Biochemist: An arginine sits toward the end of a helix in our target, Membrane Associated Guanylate Kinase Inverted-2 (MAGI-2), with both chains of an antibody Fv gathered around it.

The target sequence is: GSSGSSGYKELDVHLRRMESGFGFRILGGDEPGQPILIGAVIAMGSADRDGRLHPGDELVYVDGIPVAGKTHRYVIDLMHHAARNGQVNLTVRRKVLSGPSSG

The starting antibody is: VH: QVQLVQSGPEVKKPGASVKVSCKASGYTFTHSWISWVRQAPGQGLEWLGWISPNIGLTNYAQKFQGRVTMTTDTSTSTASMELRSLRSDDTAVYYCAREEPIDTPRHVFGNIRTLDPWGQGTLVTVSS VL: DIQMTQSPVSLSASVGDRVTITCRASQSVGRSLNWYQQKPGRAPKLLIYYASNLQTGGPSRFSGRGSETEFSLTISSLQPEDFATYYCQQDYSSSLTFGQGTKLEIK

A model of the two together, with the target as the first chain:
Amino acid sequence: GSSGSSGYKELDVHLRRMESGFGFRILGGDEPGQPILIGAVIAMGSADRDGRLHPGDELVYVDGIPVAGKTHRYVIDLMHHAARNGQVNLTVRRKVLSGPSSG
Amino acid sequence: QVQLVQSGPEVKKPGASVKVSCKASGYTFTHSWISWVRQAPGQGLEWLGWISPNIGLTNYAQKFQGRVTMTTDTSTSTASMELRSLRSDDTAVYYCAREEPIDTPRHVFGNIRTLDPWGQGTLVTVSS
Amino acid sequence: DIQMTQSPVSLSASVGDRVTITCRASQSVGRSLNWYQQKPGRAPKLLIYYASNLQTGGPSRFSGRGSETEFSLTISSLQPEDFATYYCQQDYSSSLTFGQGTKLEIK
Repeated sequence: GSSGSSGYKELDVHLRRMESGFGFRILGGDEPGQPILIGAVIAMGSADRDGRLHPGDELVYVDGIPVAGKTHRYVIDLMHHAARNGQVNLTVRRKVLSGPSSG
Repeated sequence: QVQLVQSGPEVKKPGASVKVSCKASGYTFTHSWISWVRQAPGQGLEWLGWISPNIGLTNYAQKFQGRVTMTTDTSTSTASMELRSLRSDDTAVYYCAREEPIDTPRHVFGNIRTLDPWGQGTLVTVSS
Repeated sequence: DIQMTQSPVSLSASVGDRVTITCRASQSVGRSLNWYQQKPGRAPKLLIYYASNLQTGGPSRFSGRGSETEFSLTISSLQPEDFATYYCQQDYSSSLTFGQGTKLEIK
């Protein structure tokens, strides 16, 4: 058999709100334990122009507030609060794959 | 149907405080924010602030910082606004309104927000 | 705070008239502007959001236009139930502000 090992990297992403918003959607948080993920990144929006967010990244902080274990709605509200402030600091976690091993 | 029903009219003396309540029904209370807006007799609309029942955050208009406190009770789906150190120019109808952000395929976490619906209003009269 | 200035302050018109009310922002608000209708003794009611979107159930004779600093609300053929005060409101900044209102009266 084979076993893979994986690590994660965290990225801090600062976005300024454009008139069209921050330009990404979230998924998850609909059931207990389900992580909050970056979903679609809207073309030509703030997140797209920044370039660092990828669909599938796990969202772990919004403006320093942890979102692990939080509901989808809770995180939506935090993002709308950030939108009113005109900017947001996000921390995301991304899986970094190492090569497969033989077994 | 979504409804916001406010407490009855109040008559207060200068220096007192008033608390106006707003009971929500017809939607999940924690899914929307509540804004408070007042209207002095014969005058326009003035925003006082908002509160998010779900995340517990508030934002008050600068003019009212230090005099206003907004709270919610999720078990009764009720928002409250307390205005302290009342003056005669605080005489107004006070409204609560559901503040709802609208996201679209092209505008996500942006500036599309509405106040809809509004409560029926609560007249607060401040007189000596 | 972003100041919103409406014009005219009051307007007299006849049933069937086309009327236009304007709203100017002291700085750009993009398209983040709403319109409310308020009849005497009643709470305001959302009419137009995001500059040009008619609220569900609103009459099609109402339309909104504009962006940045200049906005207008047009009623294409005035009806008796349209006599009210109209307010613009920006939602671009964290502090919401309203225009001073335009009172529309029957002539």

How do they meet?

Structural biologist: Every structure and every shift in binding here comes from computation, not measurement. Antibody residues carry HC or LC for the heavy or light chain, numbered sequentially along each; unprefixed residues are the target's.

That arginine, Arg84, forms a salt bridge with HC Glu99. HC CDR1 and CDR2 lie along its helix, while HC CDR3 hydrogen-bonds to the backbone of the Ser20 to Gly23 loop and sets HC Phe109 between the helix and a strand.

Biochemist: What does LC Y50I do?

Structural biologist: LC Tyr50, in CDR2, hydrogen-bonds to Glu19. Predicted binding is essentially unchanged. Isoleucine makes no lasting contact, so that bond probably contributes little. The starting design remains the reference, the best so far, on which each round builds.

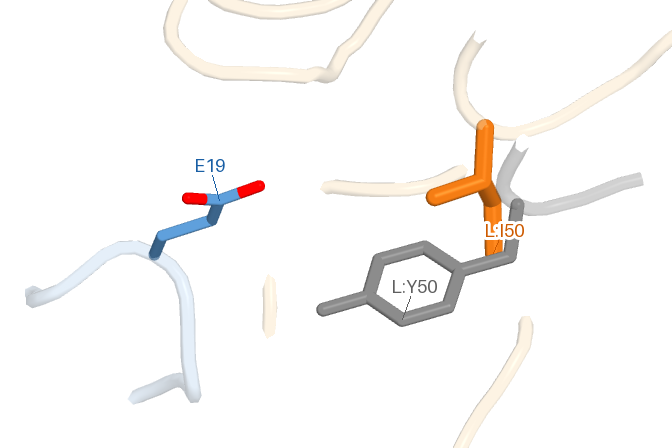
LC Y50I beside Glu19, with the old side chain gray, the new one orange and target residues blue. The close-ups each come from a single predicted structure, whose polar contacts are dashed; a bond that most other predictions lack is treated as absent in the text.

Biochemist: And HC V108I?

Structural biologist: HC Val108, in CDR3, pairs its backbone with those of Ser20, Phe22 and Gly23 and rests against Arg25. The change is predicted to be neutral and is not kept. Isoleucine preserves these contacts, plausibly because backbone bonds are indifferent to a slightly longer branched side chain.

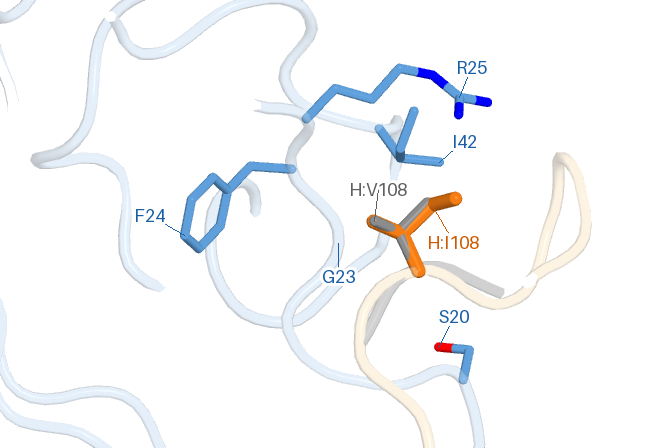
HC V108I with Ser20, Gly23, Phe24, Arg25 and Ile42.

Biochemist: What about HC T30Q?

Structural biologist: HC Thr30, in CDR1, only grazes Asp77. Predicted affinity stays about level, so the reference stands. Glutamine remains just as peripheral, and a new hydrogen bond from the LC Ser94 backbone to Arg84 brings no evident benefit.

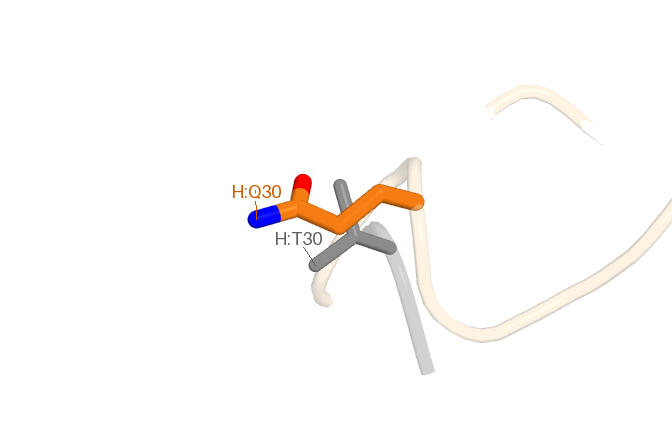
HC T30Q, with no target residue near enough to draw.

Biochemist: How does LC S94A fare?

Structural biologist: LC Ser94, in CDR3, lies against Arg84. Predicted affinity increases, making this the new reference. The alanine backbone hydrogen-bonds to Arg84, including a link between the main chains. Removing the hydroxyl may let the loop settle into better bonding geometry.

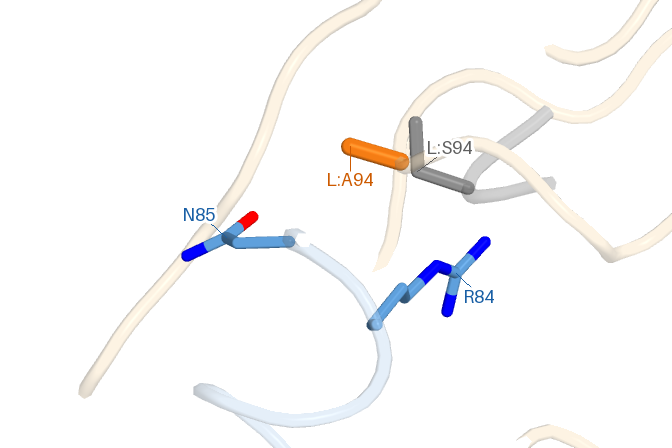
LC S94A beside Arg84 and Asn85.

Biochemist: What happens with HC P101L?

Structural biologist: HC Pro101, in CDR3, leans on His80. The change is predicted to destabilize the complex and is dropped. Leucine still touches His80, while LC Ala94 loses a backbone hydrogen bond to Arg84. Proline's ring may help hold the loop's shape in a way leucine cannot.

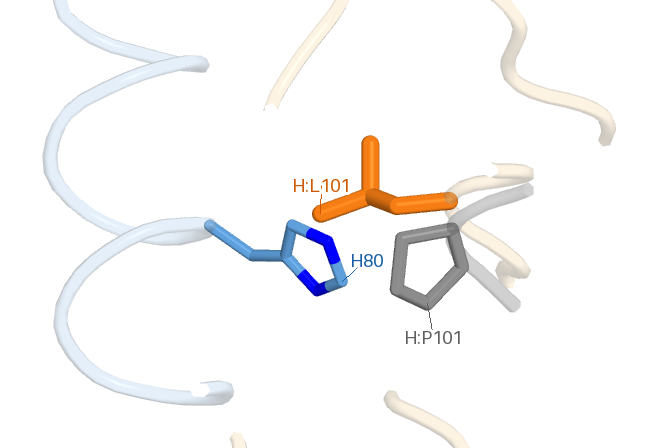
HC P101L beside His80.

Biochemist: And HC P105H together with HC F109I?

Structural biologist: In the reference, the backbone of HC Pro105 hydrogen-bonds to Arg25. HC Phe109 bonds to the Phe22 backbone and nestles among Phe22, Phe24, Ile76, Met79 and His80. Predicted affinity is far lower, and neither change is kept. No reliable bound arrangement emerges, so new contacts are unknown. Isoleucine may underfill that largely hydrophobic pocket, but losing the proline could also be responsible.

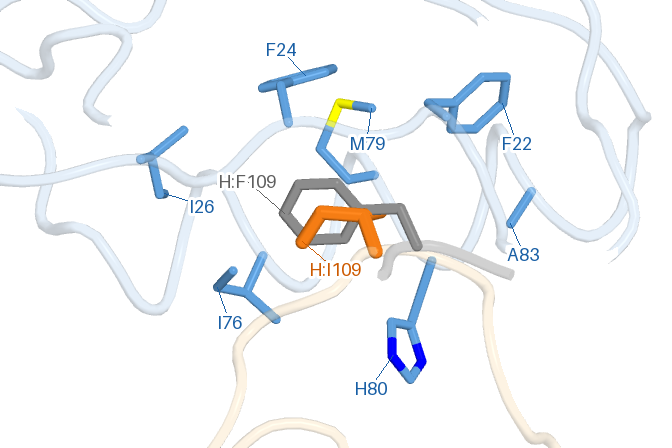
HC F109I with Phe22, Phe24, Ile26, Ile76, Met79, His80 and Ala83.

Biochemist: What of HC E99R with LC L96P?

Structural biologist: Both original CDR3 residues meet Arg84, HC Glu99 through its salt bridge and LC Leu96 through packing. Predicted binding is greatly reduced, so the reference holds. The antibody cannot be placed with confidence. Arginine would turn attraction into repulsion, and proline could distort the LC loop, but this round cannot separate them.

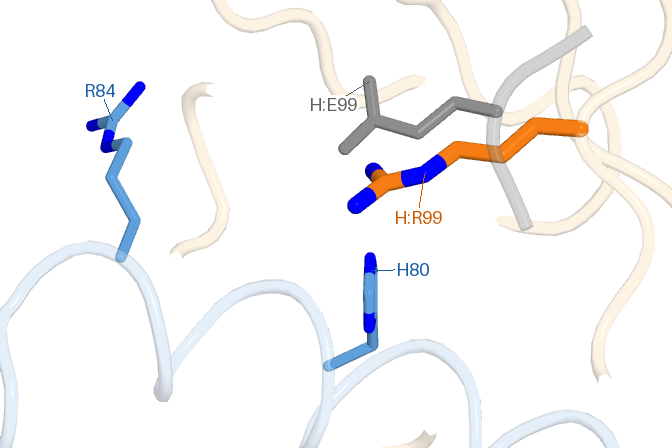
HC E99R with His80 and Arg84.

Biochemist: What does HC P105L do alone?

Structural biologist: It replaces the proline whose backbone bonds to Arg25. The change is predicted to be strongly deleterious and is discarded. There is no dependable pose to inspect, but proline restricts backbone rotation and probably shapes CDR3 for docking. The earlier loss therefore cannot simply be blamed on HC F109I.

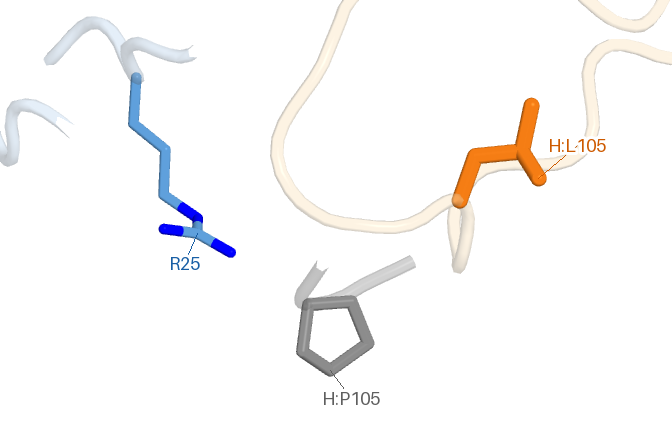
HC P105L near Arg25, with the variant laid onto the reference pose.

Biochemist: How about HC D103L plus HC R106Y?

Structural biologist: Within CDR3, HC Asp103 hydrogen-bonds to His80, and HC Arg106 just brushes Ser20. Predicted affinity decreases sharply, and the pair is dropped. The bound geometry is uncertain. Leucine's side chain cannot make aspartate's hydrogen bond, a plausible cost, though the tyrosine may contribute too.

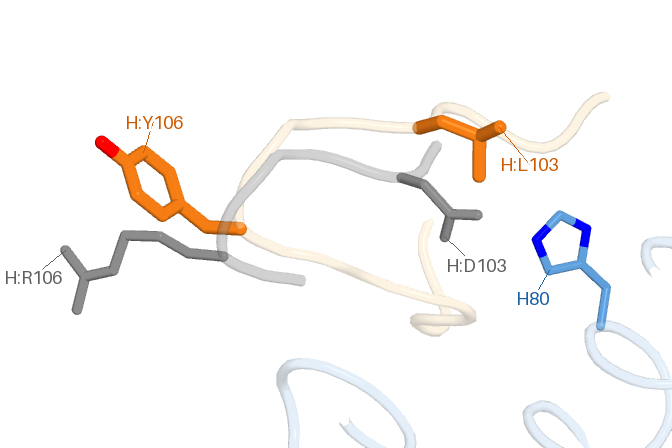
HC D103L and HC R106Y with His80.

Biochemist: And HC T30D with HC F109Y?

Structural biologist: HC Thr30 skims Asp77, while HC Phe109 occupies the pocket between Phe24 and the helix. Together the changes are predicted to destabilize the complex severely, leaving the reference in place. No trustworthy pose results. Tyrosine might bury a hydroxyl among nonpolar groups, and aspartate might repel Asp77, as the tolerated glutamine would not. Either could explain it.

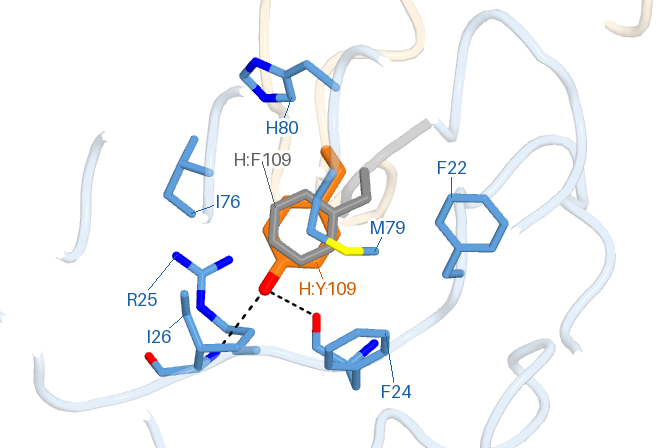
HC F109Y with Phe22, Phe24, Arg25, Ile26, Ile76, Met79 and His80.

Biochemist: What comes of HC I55W?

Structural biologist: HC Ile55, in CDR2, fits against Tyr74, Asp77 and Leu78 on the helix. Predicted affinity is much lower, so isoleucine stays. Tryptophan's contacts cannot be assigned reliably, but its broad rings are probably too bulky for this spot.

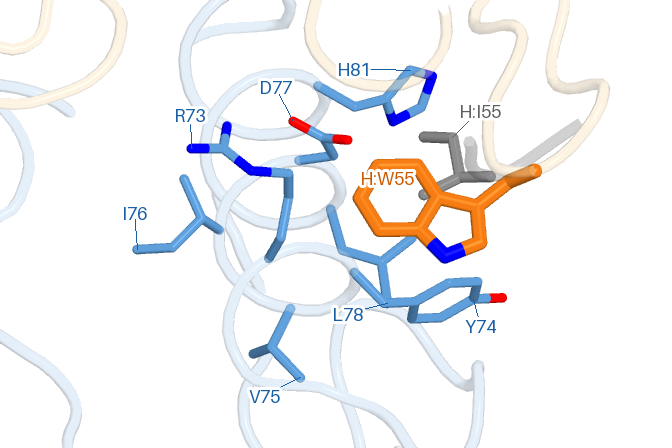
HC I55W laid onto the reference pose, with nearby residues including Tyr74, Asp77, Leu78 and His81.

Biochemist: What about HC R106E with HC H107T?

Structural biologist: HC Arg106 hardly reaches Ser20, whereas HC His107 sits against it. Predicted binding is improved, and both changes enter the reference. Glutamate and threonine touch Ser20 much as their predecessors do, so the contacts do not explain the gain. Less positive charge might suit a region containing Arg17 and Arg25, but neither change can take the credit alone.

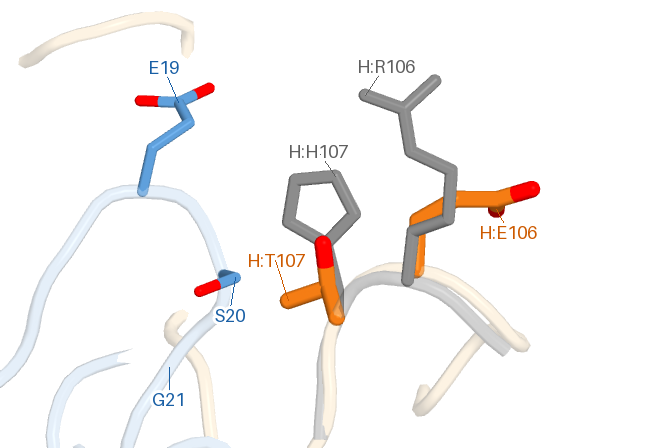
HC R106E and HC H107T with Glu19, Ser20 and Gly21.

Biochemist: And HC R113F?

Structural biologist: HC Arg113, in CDR3, lies against Arg84 despite their shared positive charge. Predicted affinity decreases, so the change is set aside. Phenylalanine keeps the packing and removes the like-charge pairing, while LC Ala94 loses a backbone hydrogen bond to Arg84. Perhaps arginine helps organize this particular set of neighbors, though the contacts leave the cause unclear.

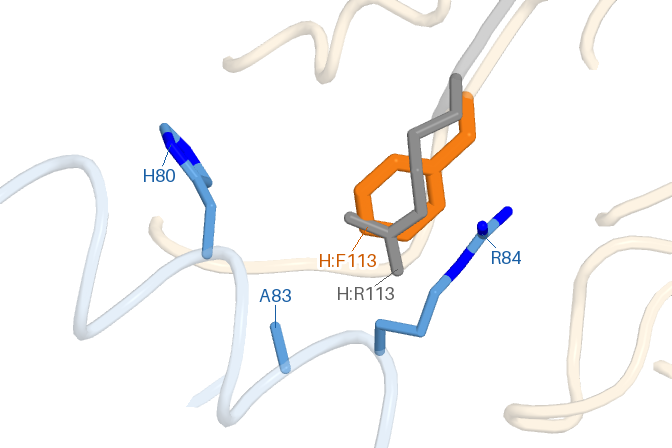
HC R113F with His80, Ala83 and Arg84.

Biochemist: How does HC E99D turn out?

Structural biologist: HC Glu99 supplies the salt bridge to Arg84. Shortening it is predicted to be beneficial, and this becomes the reference. Aspartate retains the bridge, and HC Trp33 now also touches Arg84, suggesting a snugger seat for the arginine. LC Ala94 loses the same hydrogen bond here, though its main-chain link survives, so that loss alone is unlikely to explain the earlier setbacks.

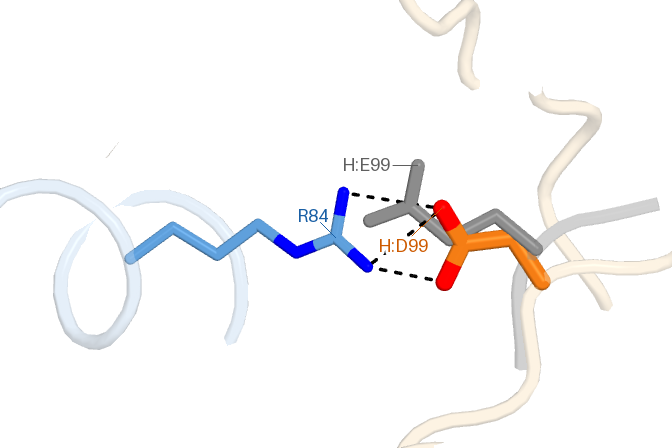
HC E99D beside Arg84.

Biochemist: What about HC S52A combined with HC R113F?

Structural biologist: HC Ser52, in CDR2, has only glancing contact with Asp77, and HC Arg113 still adjoins Arg84. Predicted binding is about unchanged, and neither is adopted. Alanine has no persistent contact, phenylalanine meets His80 and Arg84, and LC Asp91 gains a salt bridge to Arg84. These gains may offset losing the arginine, but the difference from HC R113F alone could reflect either HC Ala52 or the inherited HC Asp99.

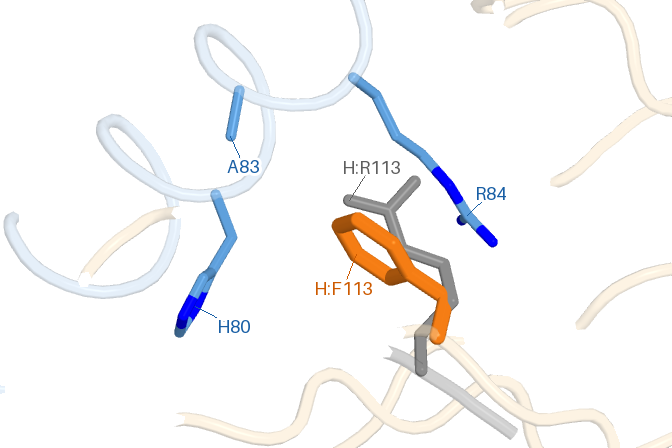
HC R113F beside His80, Ala83 and Arg84.

Biochemist: Which design comes out best overall?

Structural biologist: The one carrying LC S94A, HC R106E, HC H107T and HC E99D. Its predicted affinity is far higher than the starting design's, and its interface is modelled with moderate confidence.

Its sequence is: VH: QVQLVQSGPEVKKPGASVKVSCKASGYTFTHSWISWVRQAPGQGLEWLGWISPNIGLTNYAQKFQGRVTMTTDTSTSTASMELRSLRSDDTAVYYCARDEPIDTPETVFGNIRTLDPWGQGTLVTVSS VL: DIQMTQSPVSLSASVGDRVTITCRASQSVGRSLNWYQQKPGRAPKLLIYYASNLQTGGPSRFSGRGSETEFSLTISSLQPEDFATYYCQQDYSASLTFGQGTKLEIK

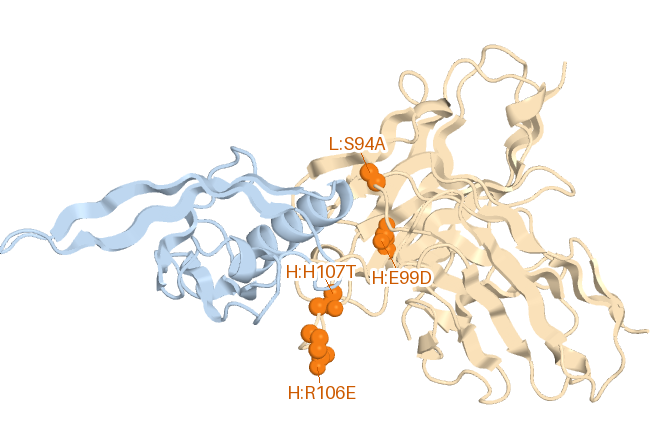
The whole final complex, with the target pale blue, the antibody pale orange and side chains that differ from the start as orange spheres.

Biochemist: So what does this target want from a binder?

Structural biologist: The predictions favor surrounding Arg84 with a short acid at HC 99, aromatic packing from HC Trp33 and HC Trp50, and a backbone bond from a small LC Ala94. Along the helix, they favor a moderately sized hydrophobe such as HC Ile55, and the best design retains polar partners, HC Asn54 for Asp77 and HC Asp103 for His80.

At the target's loop and pocket, they favor backbone pairing through valine or isoleucine at HC 108, with phenylalanine retained at HC 109. Prolines at HC 101 and HC 105 appear to support that arrangement, and HC Glu106 with HC Thr107 is favored as a pair.

They argue against tryptophan at HC 55 and leucine in place of either proline. Reversing the charge at HC 99 or replacing HC Asp103 or HC Phe109 also looks risky, although that evidence comes only from paired changes. Removing the like charge at HC Arg113 with phenylalanine brings no predicted gain.